How does a binder grip a largely hydrophobic surface that is fringed with positive charge? That is the problem posed by this site on an Rrf2 family protein from Lachnospiraceae, where leucines, isoleucines and aromatic rings lie beside lysines and an arginine.

Target sequence: MKISTKGRYAIKIMIDLAENQKDDFIPLRDIASRQNISEKYLESIIKILVKNKMLLGLRGKGGGYKLVKNPDTYTIADILKVSEDSIAYIESFEDETNSTSSYKTIKMWNKLNSLIDEYLSGITIADLICEDPGNDYVI

The starting design, a helical minibinder of 75 residues: SESEARYQRILAQFAYYIYRLDQRAATPAGRARRERLLRALARVAVMYMFGEGEEEAIRQFERLLREDAEEDRRQ

A model of the two together, with the target as the first chain:
Amino acid sequence: MKISTKGRYAIKIMIDLAENQKDDFIPLRDIASRQNISEKYLESIIKILVKNKMLLGLRGKGGGYKLVKNPDTYTIADILKVSEDSIAYIESFEDETNSTSSYKTIKMWNKLNSLIDEYLSGITIADLICEDPGNDYVI
Amino acid sequence: SESEARYQRILAQFAYYIYRLDQRAATPAGRARRERLLRALARVAVMYMFGEGEEEAIRQFERLLREDAEEDRRQ
Repeated sequence: MKISTKGRYAIKIMIDLAENQKDDFIPLRDIASRQNISEKYLESIIKILVKNKMLLGLRGKGGGYKLVKNPDTYTIADILKVSEDSIAYIESFEDETNSTSSYKTIKMWNKLNSLIDEYLSGITIADLICEDPGNDYVI
Repeated sequence: SESEARYQRILAQFAYYIYRLDQRAATPAGRARRERLLRALARVAVMYMFGEGEEEAIRQFERLLREDAEEDRRQ
């Protein structure tokens, strides 16, 4: 199953703030404009990130959002864990009607999920704002 | 749908490759090689699942398989 749109944008928002905030709060409208996304949808994702103490919000003039911690402290796995409704990257345990021929080999699916989780737990937001294109991750 | 069926088939190929790697002998050199291949596969799987580079992810998976097979013949 693909990573959800909500999860993808959660990561993009964190990257956007890491690249642009320079210790300043960033207005919601600026993030929405750069990401080409409605302010309403963006706000729904940001609420999740603020609730989970990944972003700090400030109301009023000069307000907006910024990262709570250094970009090197947020892993992609952490962000997806709070933004996705399901933690399983691959839904191998679901559903008797799954059409994959290998659903009966639960071991393979569990290992794939563990591998993906381990990989994403090793990637930080700081890694993704690196200016060396040769080290750019898929995310 | 056909698109969804293709997606699940590709993920099953990734999972099957992991199964194949786990069946190999657990020599120290074999374990190091397996770890390298698993890290490469994880990157490919993440790329595929994010949906913005699916065809490139498939090409990288195919390259991974070819390089693994070539290295295996040398050993």

All structures and outcomes here are model predictions, untested by experiment. Each variant is compared with the parent sequence, the best design so far, and its replacements are kept only if it does better.

## Variant 1

What happens with V46M, in the binder's second helix?

Result: The variant underperforms in silico. Binder Val46 rests against target Tyr119 and Leu120, whereas the methionine version cannot be placed reliably. A longer side chain may fit poorly here.

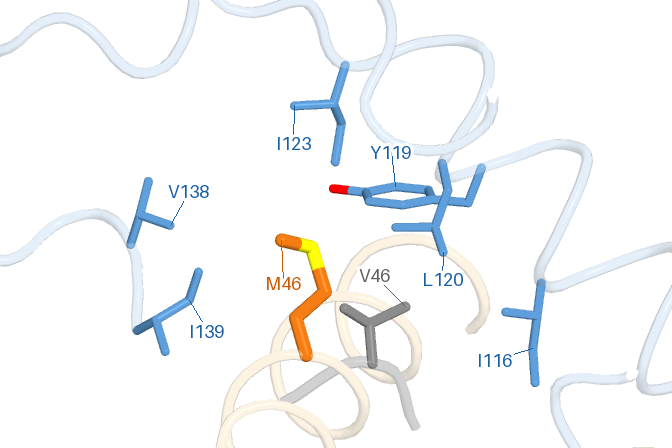
V46M near target Tyr119 and Leu120, with the old side chain gray, the new one orange and target residues blue. Only one of the repeated predictions is pictured each time, with dashes for its possible hydrogen bonds; the text follows the consensus of the predictions, so the two can differ.

## Variant 2

How does A15W/L41K fare, with one replacement in each of the first two helices?

Result: It is far inferior by the score. Binder Ala15 and Leu41 originally meet target Met108 and Leu115, respectively, and no dependable complex now emerges. Crowding by tryptophan or a charge beside leucine could be responsible.

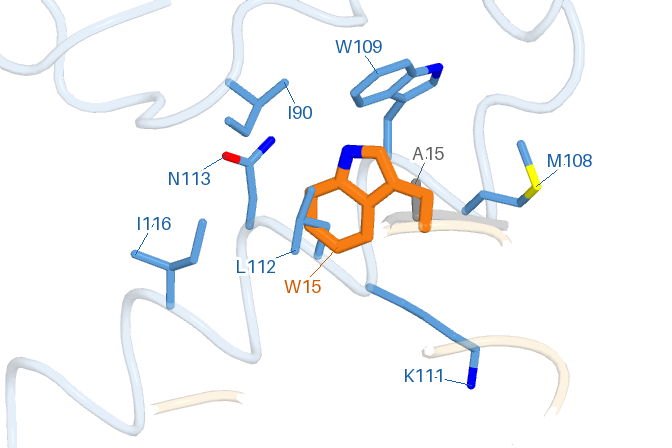
A15W overlaid on the parent pose, near target Met108, Trp109 and Leu112.

## Variant 3

What about Q8L/V46M/M49D/E54Q, spread over all three helices?

Result: A much weaker binder is expected, and its placement is uncertain. Binder Met49 normally nestles among target Ile3, Tyr89, Ile90 and Ile116, where burying aspartate would probably be costly. However, V46M is unfavorable alone, and E54Q removes the charge that pairs with target Lys2.

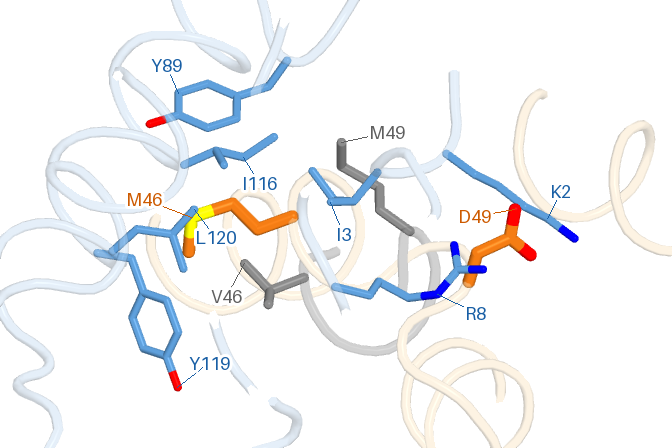
M49D/V46M overlaid on the parent pose, near target Ile3, Tyr89 and Tyr119.

## Variant 4

Does M49Y suit the second helix?

Result: It is inferior by the score, with no trustworthy bound structure. The rigid ring may adapt less well than methionine to the space around target Ile3, Tyr89 and Ile90.

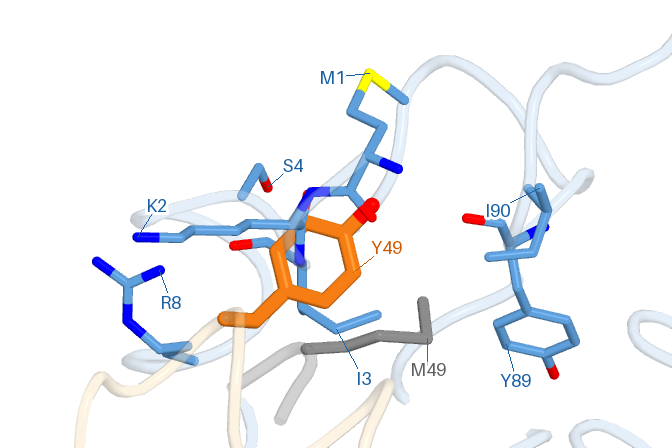
M49Y overlaid on the parent pose, near target Ile3, Tyr89 and Ile90.

## Variant 5

What follows from A15L/L38R, in the first and second helices?

Result: The pair underperforms in silico. In the parent sequence, Ala15 touches target Met108 and Leu38 touches target Leu115. The variant has no reliable placement, and the two effects cannot be separated.

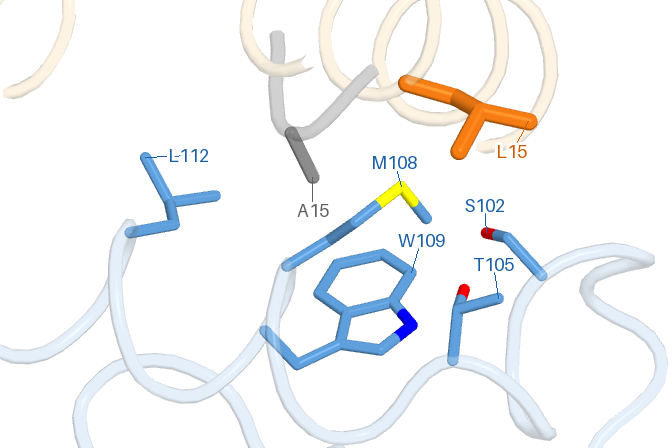
A15L overlaid on the parent pose, near target Met108 and Trp109.

## Variant 6

And L38R alone?

Result: This too is expected to be a weaker binder. Arginine replaces a hydrophobic partner of target Leu115 and may fit less well, though the complex is too uncertain to show how.

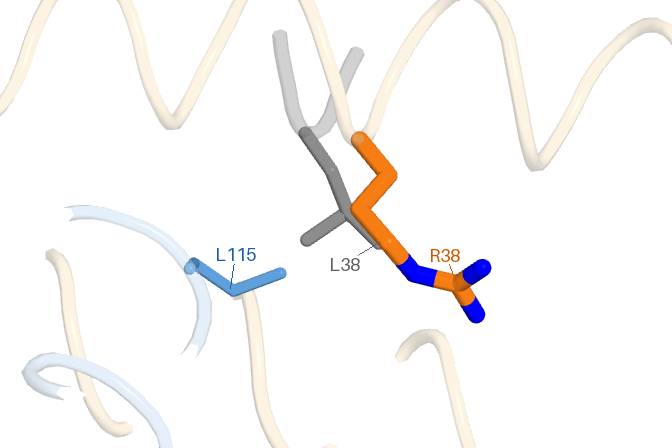
L38R beside target Leu115.

## Variant 7

What does F50N/E54N do in the second and third helices?

Result: It underperforms heavily in silico, leaving no credible bound arrangement. Binder Phe50 had covered target Ile3, Arg8, Ile11 and Ile139, a patch that small, polar asparagine probably cannot fill. The charge facing target Lys2 goes too.

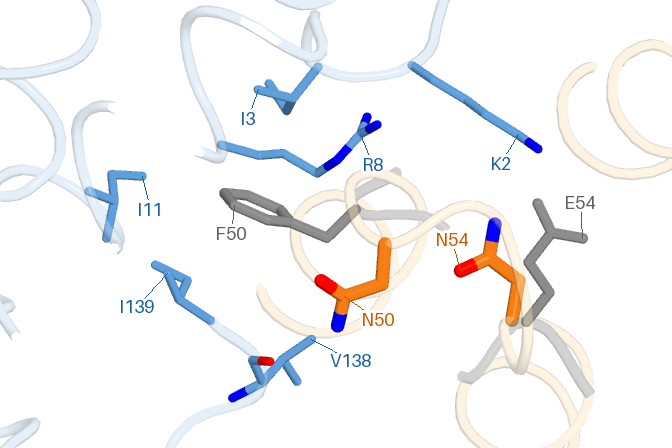
F50N/E54N overlaid on the parent pose, near target Lys2, Ile3 and Ile11.

## Variant 8

Where does A12L/R43G/E52L/E54K, spanning the helices and a loop, leave the design?

Result: It is inferior by the score and cannot be positioned with confidence. Binder Ala12 had met target Trp109, and binder Arg43 target Tyr119. Glycine may loosen the helix, while losing both glutamates may be unwelcome near target Lys2 and Lys12.

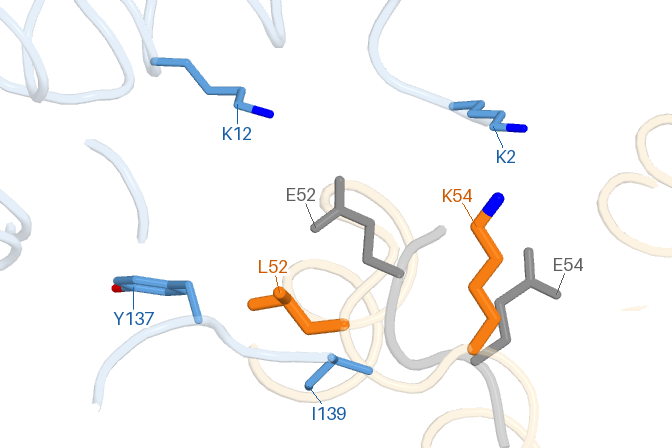
E52L/E54K near target Lys2 and Lys12.

## Variant 9

How does the second helix take R43A/F50R?

Result: The variant is expected to be a far weaker binder, with no settled pose. Alanine shortens a partner of target Tyr119, and arginine would bring positive charge toward target Arg8 and the nearby isoleucines. Either could contribute.

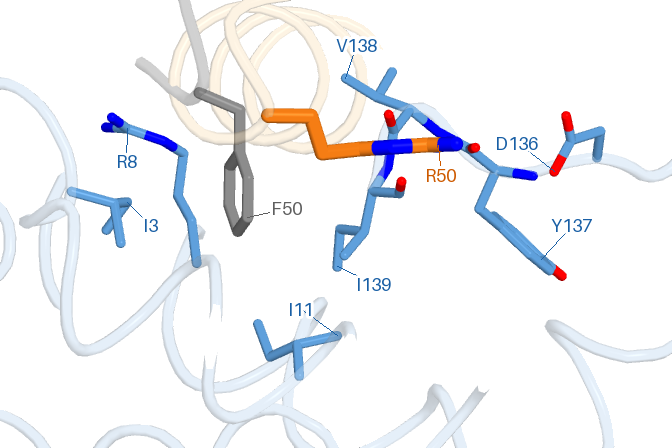
F50R overlaid on the parent pose, near target Ile3, Arg8 and Ile11.

## Variant 10

What of R43F/V46H, in the same helix?

Result: By the score it is greatly inferior. Both original side chains lean on target Tyr119, and their replacements yield no convincing complex. Histidine may be too large or polar for the valine's place, but its effect is not isolated.

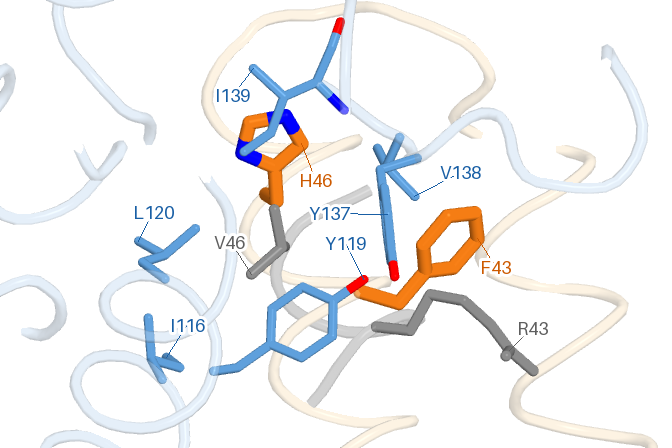
R43F/V46H overlaid on the parent pose, near target Tyr119 and Leu120.

## Variant 11

What does E54P do to the third helix?

Result: The variant outperforms the parent sequence in silico and takes its place. The salt bridge to target Lys2 disappears, and proline makes no lasting contact. The binder shifts: its Leu38 reaches target Met108, and its Arg39 touches target Leu115 and pairs with target Glu118, while its Tyr7 leaves target Met1 and Lys2. Proline often suits the beginning of a helix, so the benefit may be structural.

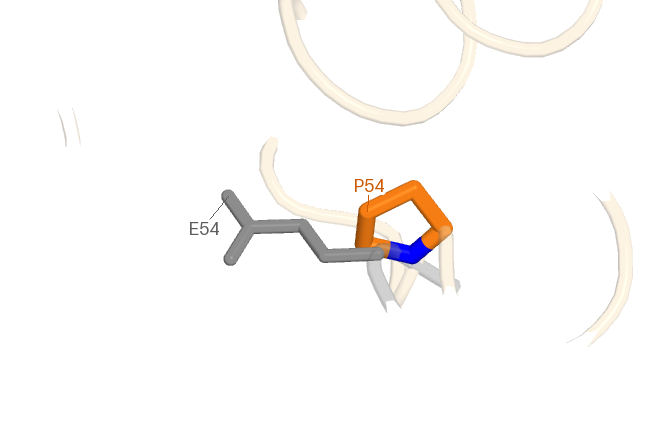
E54P with the old binder overlaid on the new pose and no target residue near enough to draw.

## Variant 12

With Pro54 in place, how does M49W fare?

Result: It is inferior by the score. In this parent sequence Met49 touches only target Tyr89. Tryptophan instead reaches target Met1, Lys2, Ile3 and Ile116, with hydrogen bonds to target Met1 and Arg8, while binder Leu38 loses target Met108. The richer contacts do not explain the decline.

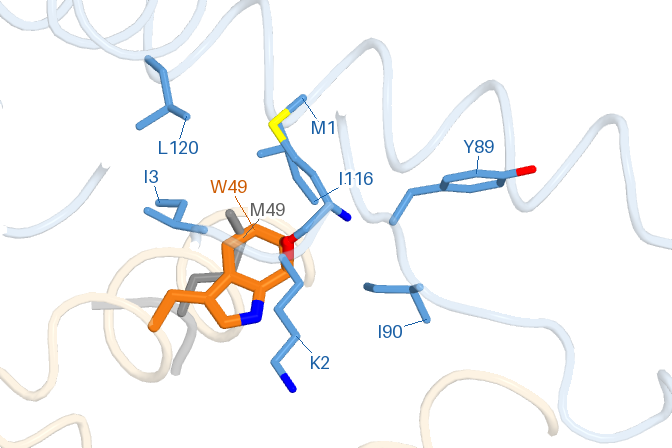
M49W among target Met1, Ile3, Tyr89 and Ile116.

## Variant 13

What comes of Y16H/Y19H/A45D/V46L, across the first two helices?

Result: It underperforms by a wide margin in silico, and its position is unresolved. Binder Tyr19 had touched target Lys104. Aspartate would bring charge near target Ile90 and Ile116, and leucine might crowd target Tyr119 and Leu120, so several causes are plausible.

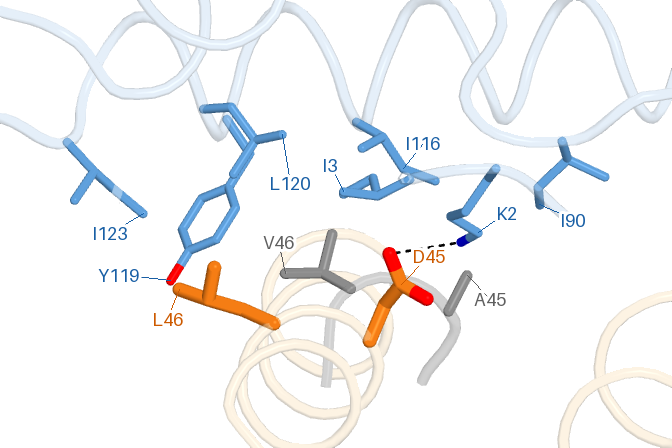
A45D/V46L near target Ile90, Ile116 and Tyr119.

## Variant 14

And I18A/V44I, in those same helices?

Result: A stronger binder is expected, and both replacements are kept. Binder Ile18 lay against target Met108, whereas alanine only grazes target Lys111 and Leu115. Binder position 44 has no persistent target contact in either form. The pose moves again, restoring the contacts of binder Tyr7 and undoing those gained by binder Leu38 and Arg39. Neither replacement can be credited alone.

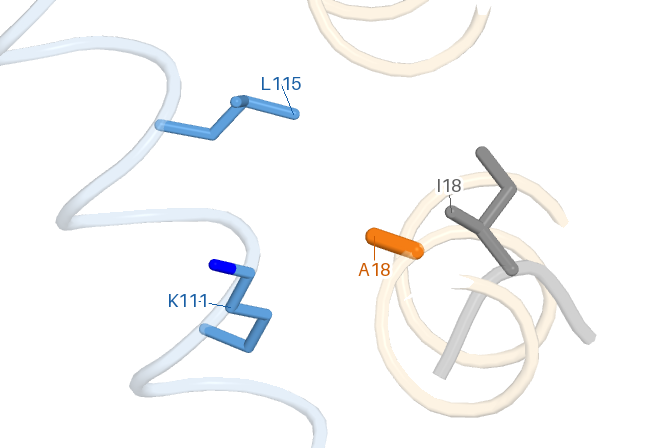
I18A near target Lys111 and Leu115, with the old binder overlaid on the new pose.

## Variant 15

What is the effect of L38K, in the second helix?

Result: It is about level by the score, so leucine stays. Lysine preserves the contact with target Leu115 but lies near the like charge of target Lys111. Elsewhere, a salt bridge to target Asp136 forms and one to target Arg8 breaks, so gains and losses may cancel.

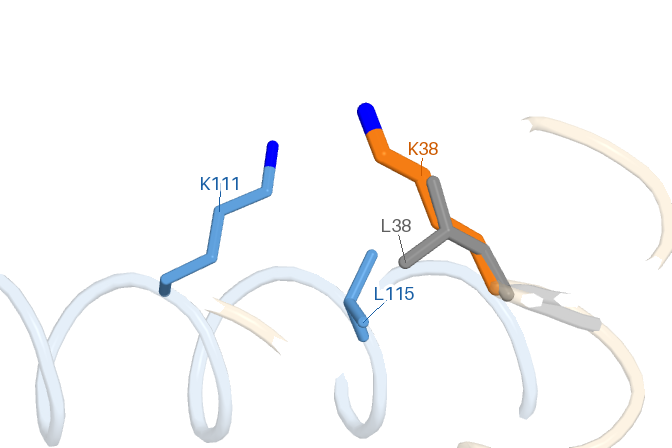
L38K beside target Lys111 and Leu115.

## Variant 16

How does Y7Q, in the first helix, compare?

Result: It is superior by the score and is carried forward. Tyrosine lay against target Met1 and Lys2 and hydrogen-bonded to the backbone of the former, which glutamine merely brushes. A new salt bridge between binder Arg43 and target Asp136 may help offset that loss.

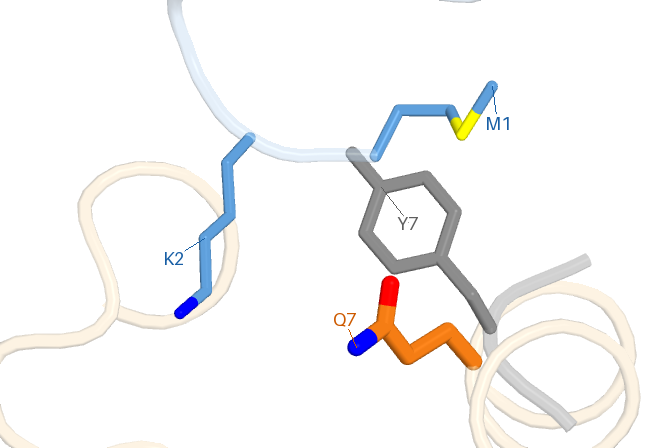
Y7Q near target Met1 and Lys2.

## Variant 17

Further along that helix, what does Y19W bring?

Result: Performance in silico is essentially unchanged, and the parent sequence stands. Either ring rests on target Lys107 and Met108.

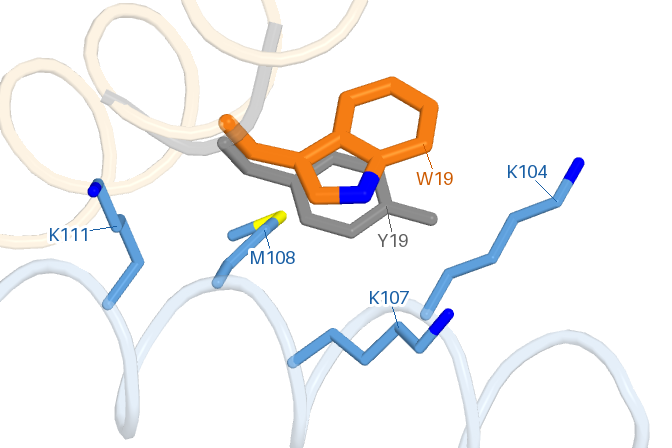
Y19W near target Lys107 and Met108.

## Variant 18

What happens with Y16D/Y19W/L41I/M47R, in the first two helices?

Result: This variant outperforms the parent sequence in silico, and all four replacements are kept. Binder Trp19 adds a contact with target Lys104, and binder Asp16 retains target Met108. Binder Ile41, like the leucine, only skims target Leu115. Binder Arg47 trades packing on target Val138 for a hydrogen bond to the backbone of target Ile139, while binder Arg43 loses target Asp136 and Val138. Which change matters most is unknown.

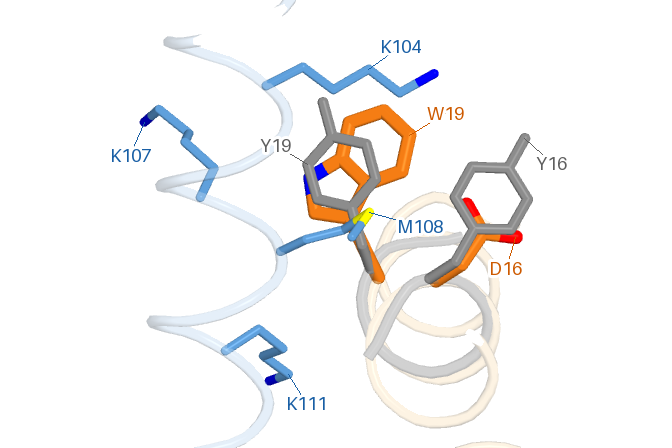
Y16D/Y19W near target Lys104, Lys107 and Met108.

## Variant 19

How does the first helix respond to Q7L/A12M?

Result: The variant is expected to be a much weaker binder and is dropped. Binder position 7 loses target Met1, while binder Met12 keeps target Trp109 and adds target Phe93. Binder Ala15 parts from target Trp109 and Leu112, and binder Arg43 from target Tyr119. Methionine may prop the surfaces apart, though it is not tested alone.

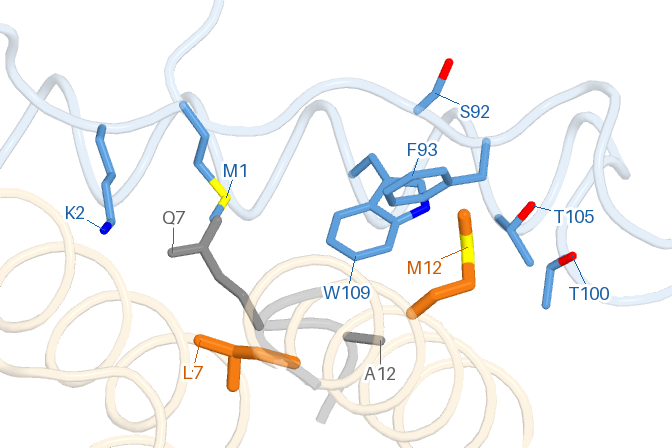
Q7L/A12M near target Met1, Phe93 and Trp109.

## What the target wants

The best design is variant 18, far superior to the start by the score and with a confidently predicted interface. It carries Y7Q/Y16D/I18A/Y19W/L41I/V44I/M47R/E54P.

Final sequence: SESEARQQRILAQFADYAWRLDQRAATPAGRARRERLLRAIARIAVRYMFGEGPEEAIRQFERLLREDAEEDRRQ

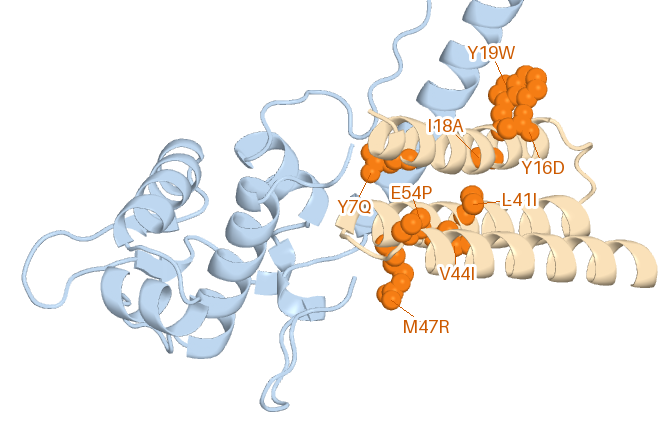
The final complex, with the target pale blue, the binder pale orange and side chains that differ from the start as orange spheres.

The predictions favor a hydrophobic face built from two helices. On the first, binder Leu11 and Phe14, with small Ala12 and Ala15, cover target Ile90, Met108, Trp109 and Leu112. On the second, binder Leu38 and compact Ala42, Ala45 and Val46 meet target Leu115, Ile116, Tyr119 and Leu120. The binder's flexible Met49 and aromatic Phe50 fill the region around target Ile3 and add backbone hydrogen bonds.

At the rim, the favored design has an aromatic ring at position 19, Asp22 paired with target Lys111, and Arg47 bonded to the backbone of target Ile139. Proline is preferred to glutamate at binder position 54, and glutamine to tyrosine at 7, although both make less contact.

The predictions argue against methionine at binder position 46, tyrosine or tryptophan at 49, and arginine at 38. Less certainly, because the evidence comes from combined replacements, they also disfavor bulk at 12 and 15 and polar or charged side chains at 45, 46, 49 and 50.